Engineer: The target is a RelE/ParE family toxin from Collinsella, part of a type II toxin-antitoxin system, and the sequence may be only one domain of it. The binder is an antibody Fv, a VH paired with a VL. Numbering runs sequentially along each chain as shown, not by an antibody scheme.

Target sequence: MAYNVKILPTAEQEVDDIVDYLLGHGIFTARHFPDKYRSQLQLLQSGVVDYGLSKLPELAVLGYHACLVNSYVMLYYYDNEDVVIAHVFHQSQDYAALVISRNRFELLDDD

Starting binder, VH and VL: VH: EVQLVESGGGLIQPGGSLRLSCVVSGFDVDYIFLSWIRQAPGKGLEWVSVIYLAGDTYYADSVKGRFTISRDSSQNTLYLQMNSLRAEDTAVYYCARGPSKLYAWGQGTLVTVSS VL: DIQMTQSPSPLSASVGDRVTITCQASQDISNKLNWYQQKPGKAPKLLIHDASTLQAGVPSRFSGSGSGTDFTFTISSLQPEDIATYYCQQYVGYPLTFGGGTKVEIK

Computed backbone of the complex, before any changes:
């Protein structure tokens, strides 16, 4: 095992919001995202794949890597032996702005 | 739509064990976030445990080390294994969809821990 | 742990009245607050999330507001079917914590 996958609370809430949204759009759609999400987590854990830094300069300078999960962008970074999943947004969102806004609440995480 | 039905509650003596089940229908149990919430008779709501979509689990301090949340995709069922039960564990136990926003709830199953 | 304090409890009002329930957090929780309705003998039902966002299918007479530590839940015109206990809940961190509940009764 090359990395430990860690998923931040903000990313978990964003994934839950996506699943809840997709449940309203049919069973096939609602399954496809979790299947792809798990597959990407396994690839990152294995260390076989590194999708590189985000194409958005404001995220790249913060060290965020980016990959796709269907039509969603998964933002992650490396911390020693960990790959840390920080955010999951729809690719059409202004997610650079959302990252700055939501990262302030990771500093309040008691867990 | 996702529906949740709890079962397995009953009367048990202190120190005993009980496993609660929550049958999930309308979607796959390991594709969603699921929580256990309890409510002592005539009292408010208390968070017990959560299992995340990716498999991570978290517990309230009052149950940590005694309760185990798990799921079985072949039966599409969420479980709460409760060991070393105490009188203060007496409650209606609900399963709910979501880790933070509890979108859908079962109707609950009563656990009574009494000598 | 984050303590959630609700008031009033209980609350009696007449059909058509404006009902206001407050919820106070022991620390800043931003807008990470949900409201649930629990009718007698039933499971809770999520009405409002993120302080002010109504769940689909929730009647527009229900509303929420607030940020930080002070939050308000409002029923603009109380209906007989709104008899229930209402709970606030924070989700900034674990453990998730609920207010003590506000039982709303028709007088």
């Amino acid at each position: 095992m090359a990395y430990n996958v860690k998923i931040l609370p903000t990313a978990e809430q964003e994934v839950d919001d996506i699943v809840d949204y997709l449940l309203g759009h049919g069973i096939f759609t609602a399954r496809h995202f979790p299947d792809k999400y798990r597959s990407q987590l396994q690839l990152l854990q294995s260390g076989v794949v590194d999708y590189g830094l985000s194409k958005l300069p404001e995220l790249a300078v913060l060290g965020y890597h980016a990959c796709l999960v269907n039509s969603y962008v998964m933002l992650y970074y490396y911390d020693n032996e960990d790959v840390v999943i920080a955010h999951v947004f729809h690719q059409s969102q202004d997610y650079a702005a959302l990252v700055i806004s939501r990262n302030r609440f990771e500093l309040l995480d008691d867990d | 739509e996702v529906q949740l039905v709890e079962s397995g509650g009953g009367l048990i003596q202190p120190g005993g064990s009980l496993r609660l089940s929550c049958v999930v229908s309308g979607f796959d149990v390991d594709y969603i976030f699921l929580s256990w919430i309890r409510q002592a008779p005539g009292k408010g709501l208390e968070w017990v445990s959560v299992i995340y979509l990716a498999g991570d689990t978290y517990y309230a301090d009052s149950v940590k080390g005694r309760f185990t949340i798990s799921r079985d995709s072949s039966q599409n069922t969420l479980y709460l294994q409760m060991n070393s039960l105490r009188a203060e564990d007496t409650a209606v136990y609900y399963c709910a969809r979501g880790p933070s926003k509890l979108y859908a709830w079962g109707q609950g199953t009563l656990v009574t821990v009494s000598s | 742990d984050i303590q959630m304090t609700q008031s009033p409890s209980p609350l009696s009002a007449s059909v058509g009245d404006r009902v206001t329930i407050t919820c106070q957090a022991s620390q800043d929780i931003s807008n990470k607050l949900n409201w649930y309705q629990q009718k007698p003998g039933k499971a809770p039902k999520l009405l409002i999330h993120d302080a002010s966002t109504l769940q689909a299918g929730v009647p527009s007479r229900f509303s929420g507001s607030g940020s930080g530590t002070d939050f308000t839940f409002t029923i603009s015109s109380l209906q007989p079917e709104d008899i229930a206990t209402y709970y606030c809940q924070q989700y900034v961190g674990y453990p998730l914590t609920f207010g003590g509940g506000t039982k709303v009764e028709i007088k």

What does the site look like?

Analyst: It is mostly helical. One stretch carries the target's acids Glu12, Asp16, Asp17 and Asp20, with Gln13 and Leu23 among them. Beside it lie Arg31, Pro34, Asp35 and Arg38, and a third patch includes Phe105 near the chain's end. In the starting model VH makes most of the contacts, while VL reaches Phe105 through Ser30 and Gln13 through Tyr91. No laboratory measurements enter this discussion: structures and binding effects alike are computational predictions.

Engineer: So each step places one edit on the working design, the best version so far. The first is p.Phe33Glu, in CDR-H1 of VH. Does predicted binding rise?

Analyst: Phe33 packs against the target's Glu12, Val15 and Asp16. Yes, binding is predicted to rise, by a plain margin, and the edit joins the working design. Glu33 now sits near Glu12 and Asp16, acids like itself, which should be unfavourable. Elsewhere VH Leu53 gains packing on Val15 and Ser100 on Gln13, while Val2 loses Leu23. These contacts don't clearly explain the gain; possibly a polar side chain simply suits this charged surface better than an aromatic ring.

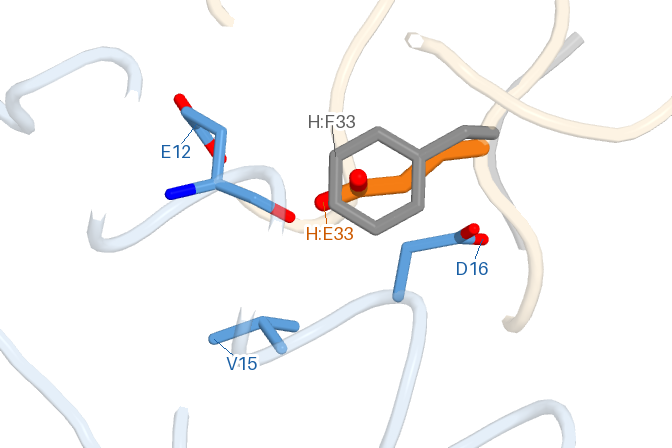
Close-up of p.Phe33Glu in VH, old side chain gray and new one orange, with target residues Glu12, Val15 and Asp16 in blue. Throughout, dashed lines are the polar contacts of just the one model drawn; the description keeps to bonds found in a majority of the models.

Engineer: Next is p.Asp28Gln, also in CDR-H1. How does it change predicted binding?

Analyst: Asp28 forms a salt bridge with the target's Arg31. The edit is expected to leave binding about as it is, so the working design keeps Asp28. Gln28 makes a hydrogen bond to Arg31 instead, and Ser100 loses its packing on Gln13. A polar contact with the arginine survives the loss of charge, which probably accounts for the small effect.

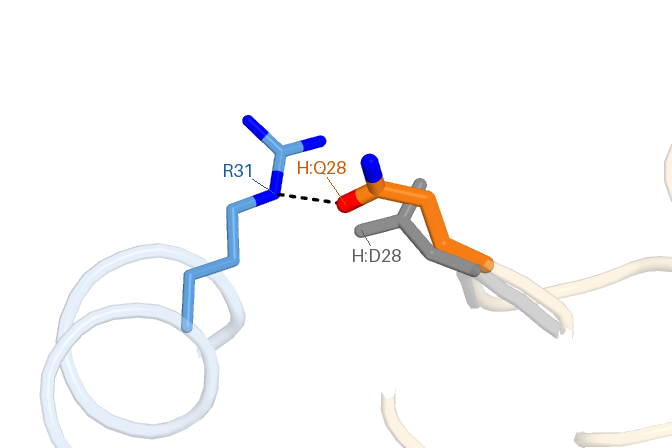
Close-up of p.Asp28Gln in VH, with target residue Arg31.

Engineer: The next step moves to CDR-H3 of VH, with p.Arg97His. What is the impact on the modelled bound state?

Analyst: Arg97 holds a salt bridge with the target's Asp20. The bound state is predicted to be strongly destabilised, and Arg97 stays. The model does not place His97 dependably, so its new contacts can't be read. A likely reason is that histidine is shorter and less reliably charged than arginine, making it a poorer partner for an acid.

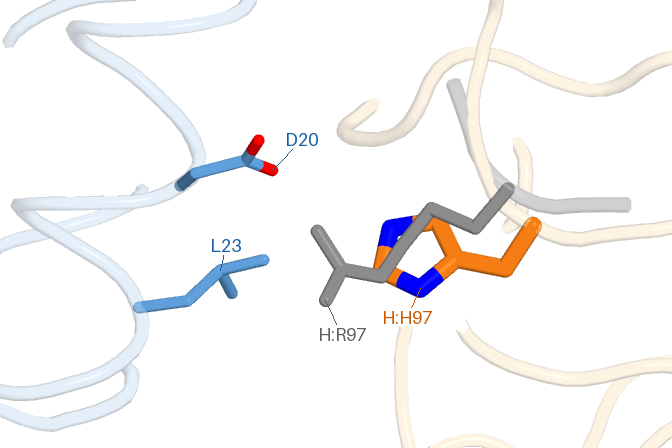
Close-up of p.Arg97His in VH, with target residues Asp20 and Leu23.

Engineer: Right beside it comes p.Gly98Asp. What happens to predicted affinity?

Analyst: Gly98 only grazes the target's Asp16. Affinity is predicted to fall sharply, so the glycine is kept. Asp98 has no reliable position in the model either. The inference is one of charge: a new acid is being added next to a cluster of target acids.

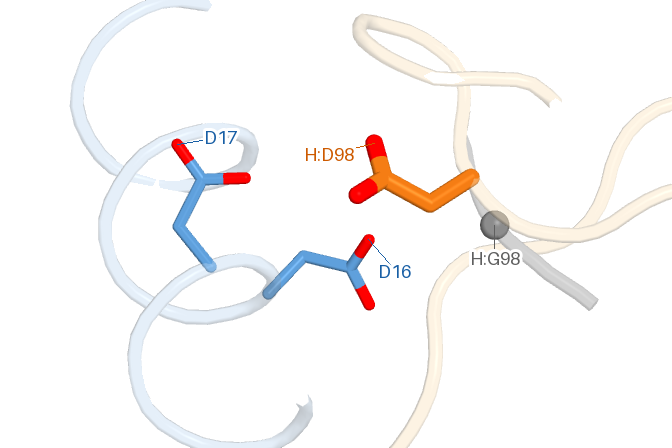
Close-up of p.Gly98Asp in VH, with target residues Asp16 and Asp17.

Engineer: Over to CDR-H2 of VH, where the edit is p.Tyr58Lys. Does predicted binding rise?

Analyst: Tyr58 has no lasting contact with the target. Yes, binding is predicted to rise plainly, and Lys58 enters the working design. It forms a salt bridge with the target's Asp109, and VH Lys64 gains one with Asp111. Arg97 also packs on Leu23, though Ser100 loses Gln13 and VL Tyr94 loses Pro9. A positive charge facing the acidic end of the target chain is the probable benefit.

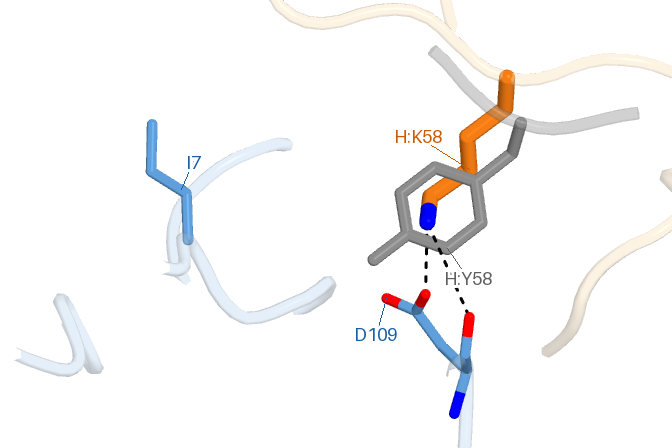
Close-up of p.Tyr58Lys in VH, with target residues Ile7 and Asp109.

Engineer: The next step returns to VH position 33, with p.Glu33Leu. How does that change predicted binding?

Analyst: Glu33 lies close to the like-charged Glu12 and Asp16 of the target. The edit is predicted to erode binding badly, so Glu33 remains. Leu33 packs on Asp16, and Ser100 gains a hydrogen bond to Gln13. Against that, the Lys64 bridge to Asp111 disappears, as does the hydrogen bond from the backbone of VL Tyr91 to Gln13. A greasy side chain against acids is a plausible weakness, and it fits phenylalanine also ranking below glutamate here. Why an acid does so well remains unexplained.

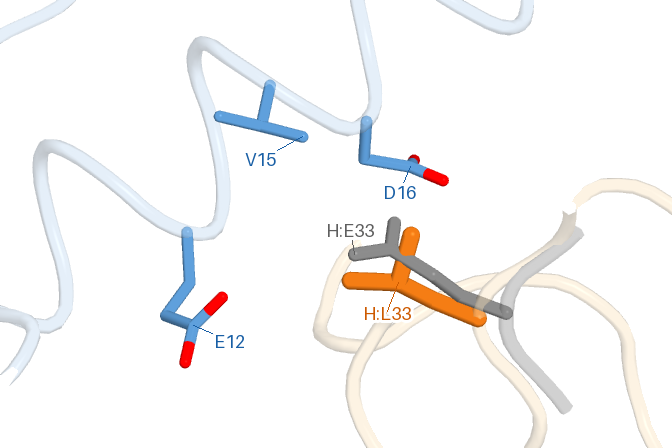
Close-up of p.Glu33Leu in VH, with target residues Glu12, Val15 and Asp16.

Engineer: Back in CDR-H3, the edit is p.Tyr103Thr. How would you characterise its effect on the modelled bound state?

Analyst: Tyr103 hydrogen-bonds to the target's Asp16 and packs on Asp20. The bound state is predicted to be about as stable as before, and the working design keeps Tyr103. Thr103 makes no lasting contact, and two others vanish: Lys64 with Asp111 and Arg97 with Leu23. The contacts alone would suggest a loss, so they don't explain this result. One inference is that the tyrosine contributes little here.

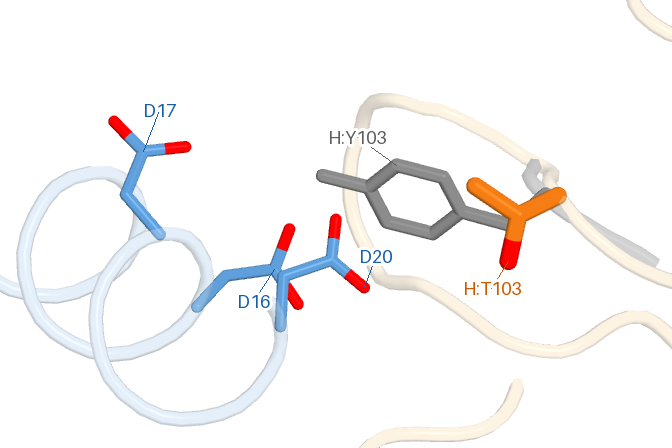
Close-up of p.Tyr103Thr in VH, with target residues Asp16, Asp17 and Asp20.

Engineer: Nearby in the same loop is p.Lys101Arg. What happens to predicted affinity?

Analyst: Lys101 forms a salt bridge with the target's Asp17. Affinity is expected to hold roughly steady, so lysine stays. Arg101 bridges both Asp16 and Asp17, and VH Tyr31 gains packing on Arg38. Both side chains carry a positive charge to the same acidic patch, which probably makes them near equivalents.

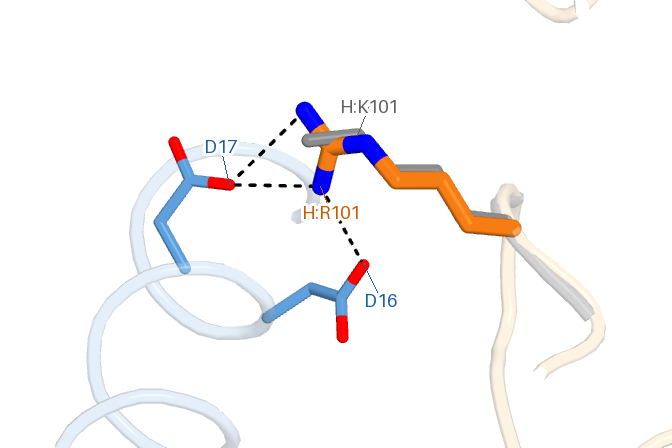
Close-up of p.Lys101Arg in VH, with target residues Asp16 and Asp17.

Engineer: Now position 103 of VH gets a different replacement, p.Tyr103Arg. Does predicted binding rise?

Analyst: The tyrosine still has its hydrogen bond to Asp16 and its packing on Asp20. Yes, binding is predicted to rise by a large margin, and Arg103 is carried forward. It forms salt bridges with the target's Asp16, Asp17 and Asp20 and keeps the packing on Asp20. Tyr31 gains Arg38 and Ser100 gains Gln13, while Arg97 loses Leu23. The likely driver is positive charge amid several acids, something neither tyrosine nor threonine offers.

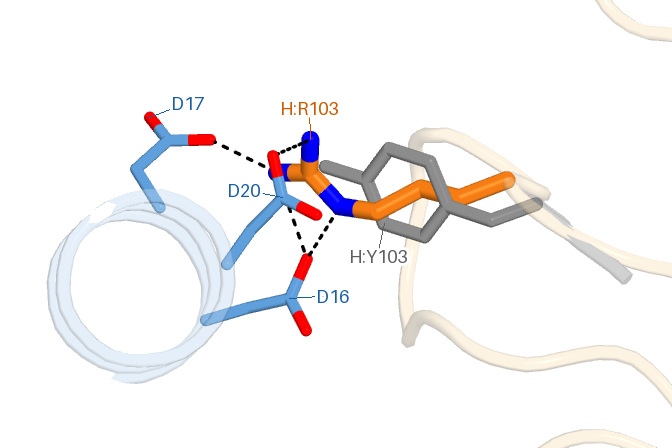
Close-up of p.Tyr103Arg in VH, with target residues Asp16, Asp17 and Asp20.

Engineer: Turning to CDR-L1 of VL, the edit is p.Ser30Met. How does it change predicted binding?

Analyst: Ser30 packs on the target's Phe105. The edit is predicted to leave binding much as it was, and serine is retained. Met30 still packs on Phe105 and adds Arg104. The larger nonpolar side chain finds more to touch, but that seems to be worth little here.

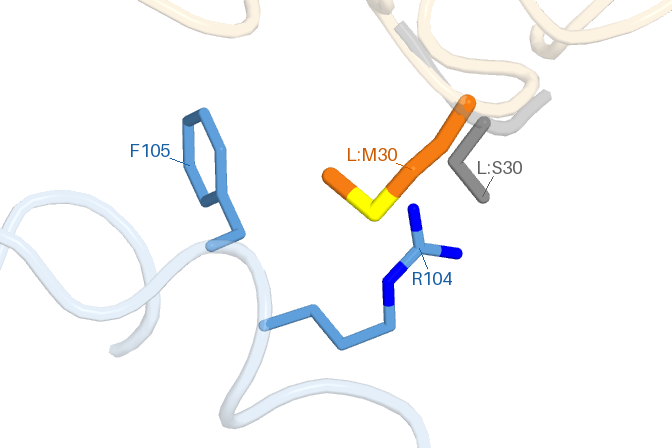
Close-up of p.Ser30Met in VL, with target residues Arg104 and Phe105.

Engineer: In CDR-H3 of VH, p.Pro99Val follows. What is the impact on the modelled bound state?

Analyst: Pro99 packs on the target's Asp16. The bound state is predicted to be essentially unaltered, so proline stays. Val99 packs on both Gln13 and Asp16, and its backbone hydrogen-bonds to Asp16. Glu33 gains packing on Asp16 and Arg97 on Leu23, while Tyr31 loses Arg38. The contacts look richer, yet the prediction doesn't reward them, and nothing in the model says why.

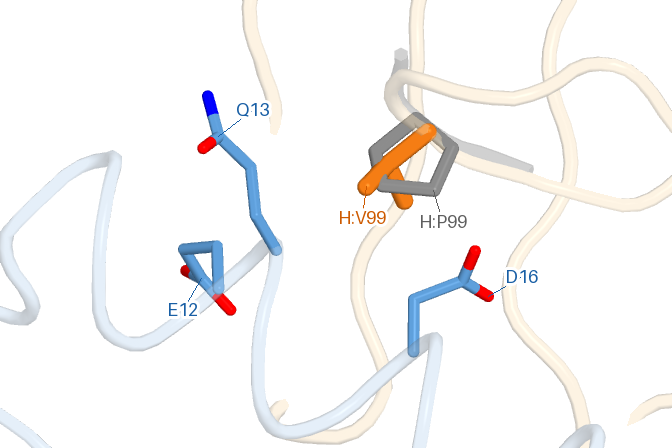
Close-up of p.Pro99Val in VH, with target residues Glu12, Gln13 and Asp16.

Engineer: CDR-H2 of VH has p.Gly55Asp. What happens to predicted affinity?

Analyst: Gly55 has no lasting contact with the target. Affinity is predicted to hold about steady, and glycine is kept. Asp55 makes no lasting contact either, so the added charge probably lies too far from the target to matter much.

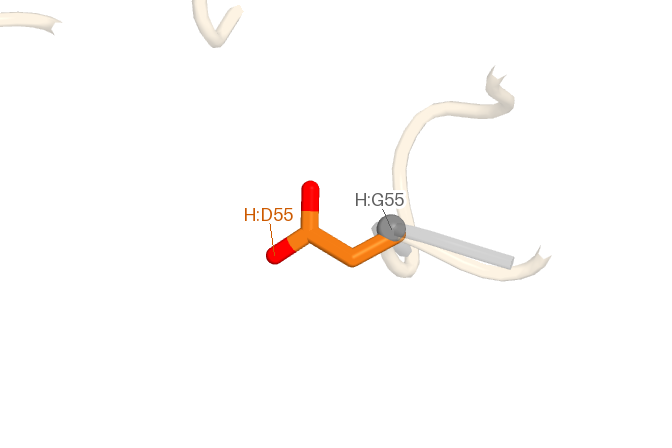
Close-up of p.Gly55Asp in VH, with no target residue close enough to be drawn.

Engineer: In CDR-L3 of VL, the edit is p.Val92Phe. Does predicted binding rise?

Analyst: Val92 packs on the target's Phe105. No, it is predicted to stay nearly flat, so valine remains. Phe92 packs on the same residue, while VL Asp28 loses its own contact there. One nonpolar side chain replaces another, and the extra bulk may simply displace a neighbour.

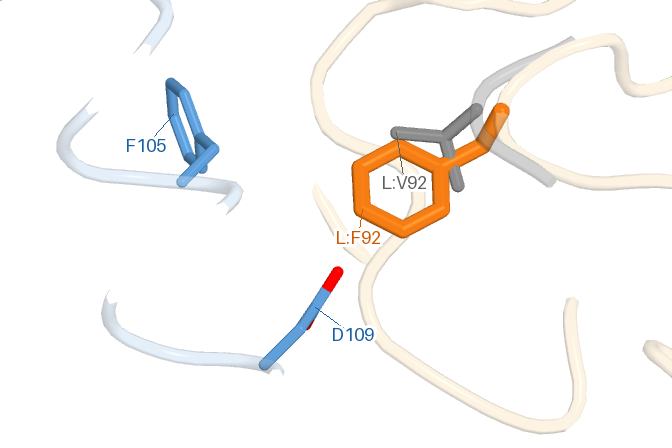
Close-up of p.Val92Phe in VL, with target residues Phe105 and Asp109.

Engineer: Next door in VL is p.Tyr91Asn. How does it change predicted binding?

Analyst: Tyr91 packs on the target's Gln13 and hydrogen-bonds to it through its backbone. The edit is predicted to leave binding about the same, and tyrosine stays. Asn91 makes no lasting contact, and VL Asp28 loses Phe105. VH takes up Gln13 instead: Pro99 packs on it, Ser100 trades packing for a hydrogen bond, and the backbone of Lys101 adds another. That compensation may be why so little changes.

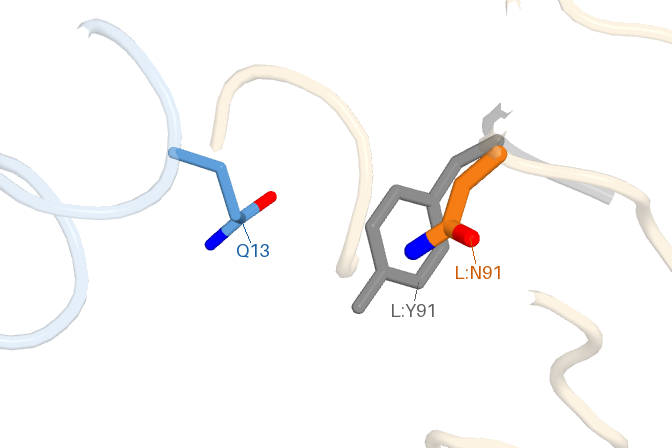
Close-up of p.Tyr91Asn in VL, with target residue Gln13.

Engineer: Also in CDR-L3 is p.Tyr94His. What is the impact on the modelled bound state?

Analyst: Tyr94 makes only marginal contact with the target's Pro9 and Asp109. The bound state is predicted to be practically unchanged, so the working design keeps tyrosine. His94 has no lasting contact. With so little to lose at this edge, a small effect is unsurprising.

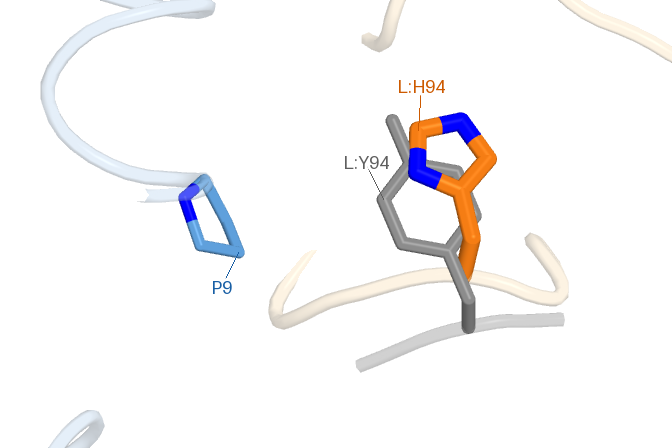
Close-up of p.Tyr94His in VL, with target residue Pro9.

Engineer: And p.Val92Trp, at a VL position already visited? What happens to predicted affinity?

Analyst: Val92 packs on the target's Phe105, as before. Affinity is predicted to hold about steady, and valine stays. Trp92 also packs on Phe105, but VL Asp28 and Ser30 both lose their contacts with it. As with phenylalanine, a bigger ring seems to replace neighbouring contacts rather than add to them.

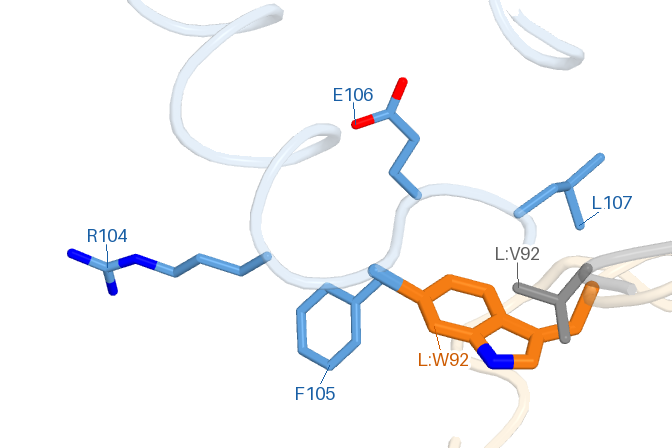
Close-up of p.Val92Trp in VL, with target residues Arg104, Phe105, Glu106 and Leu107.

Engineer: Which design comes out best overall?

Analyst: The one carrying p.Phe33Glu, p.Tyr58Lys and p.Tyr103Arg, all in VH, with VL unchanged. It is predicted to bind far better than the start.

Final binder, VH and VL: VH: EVQLVESGGGLIQPGGSLRLSCVVSGFDVDYIELSWIRQAPGKGLEWVSVIYLAGDTKYADSVKGRFTISRDSSQNTLYLQMNSLRAEDTAVYYCARGPSKLRAWGQGTLVTVSS VL: DIQMTQSPSPLSASVGDRVTITCQASQDISNKLNWYQQKPGKAPKLLIHDASTLQAGVPSRFSGSGSGTDFTFTISSLQPEDIATYYCQQYVGYPLTFGGGTKVEIK

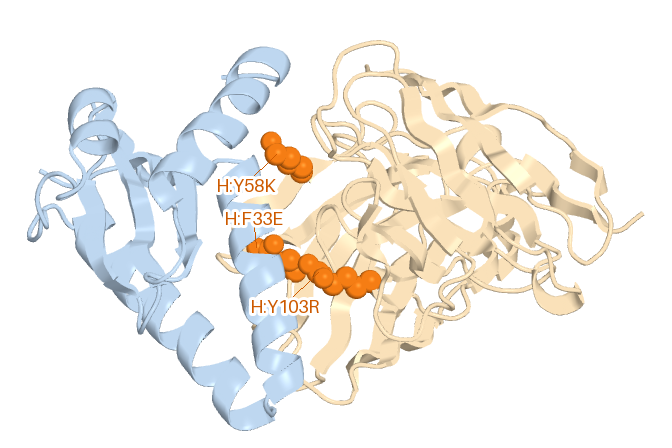
The whole final complex, target pale blue and binder pale orange, with the side chains that differ from the start shown as orange spheres.

Engineer: What does this target want from a binder?

Analyst: Above all, the predictions favor positive charge from CDR-H3 against the target's Asp16, Asp17 and Asp20. At VH position 103, arginine ranks well above tyrosine and threonine. Position 97 favors arginine over histidine, and position 101 accepts lysine or arginine. Position 98 should stay glycine rather than become an acid.

Lysine at VH position 58 is also favored, probably for its reach toward Asp109. That reason is tentative, because the bridge is not among the steady contacts of the final model. Position 33 prefers glutamate to phenylalanine or leucine, so nonpolar side chains are best avoided there. Since glutamate sits near target acids, though, this is no licence to add negative charge elsewhere.

Other positions are forgiving. VH position 28 can meet Arg31 with aspartate or glutamine, and position 99 takes proline or valine. In VL, larger nonpolar groups near Phe105 bring no clear predicted gain, and changes at positions 91 and 94 matter little. The broad lesson is to match charge to the acidic helix first, and not to count on extra contacts alone to improve binding.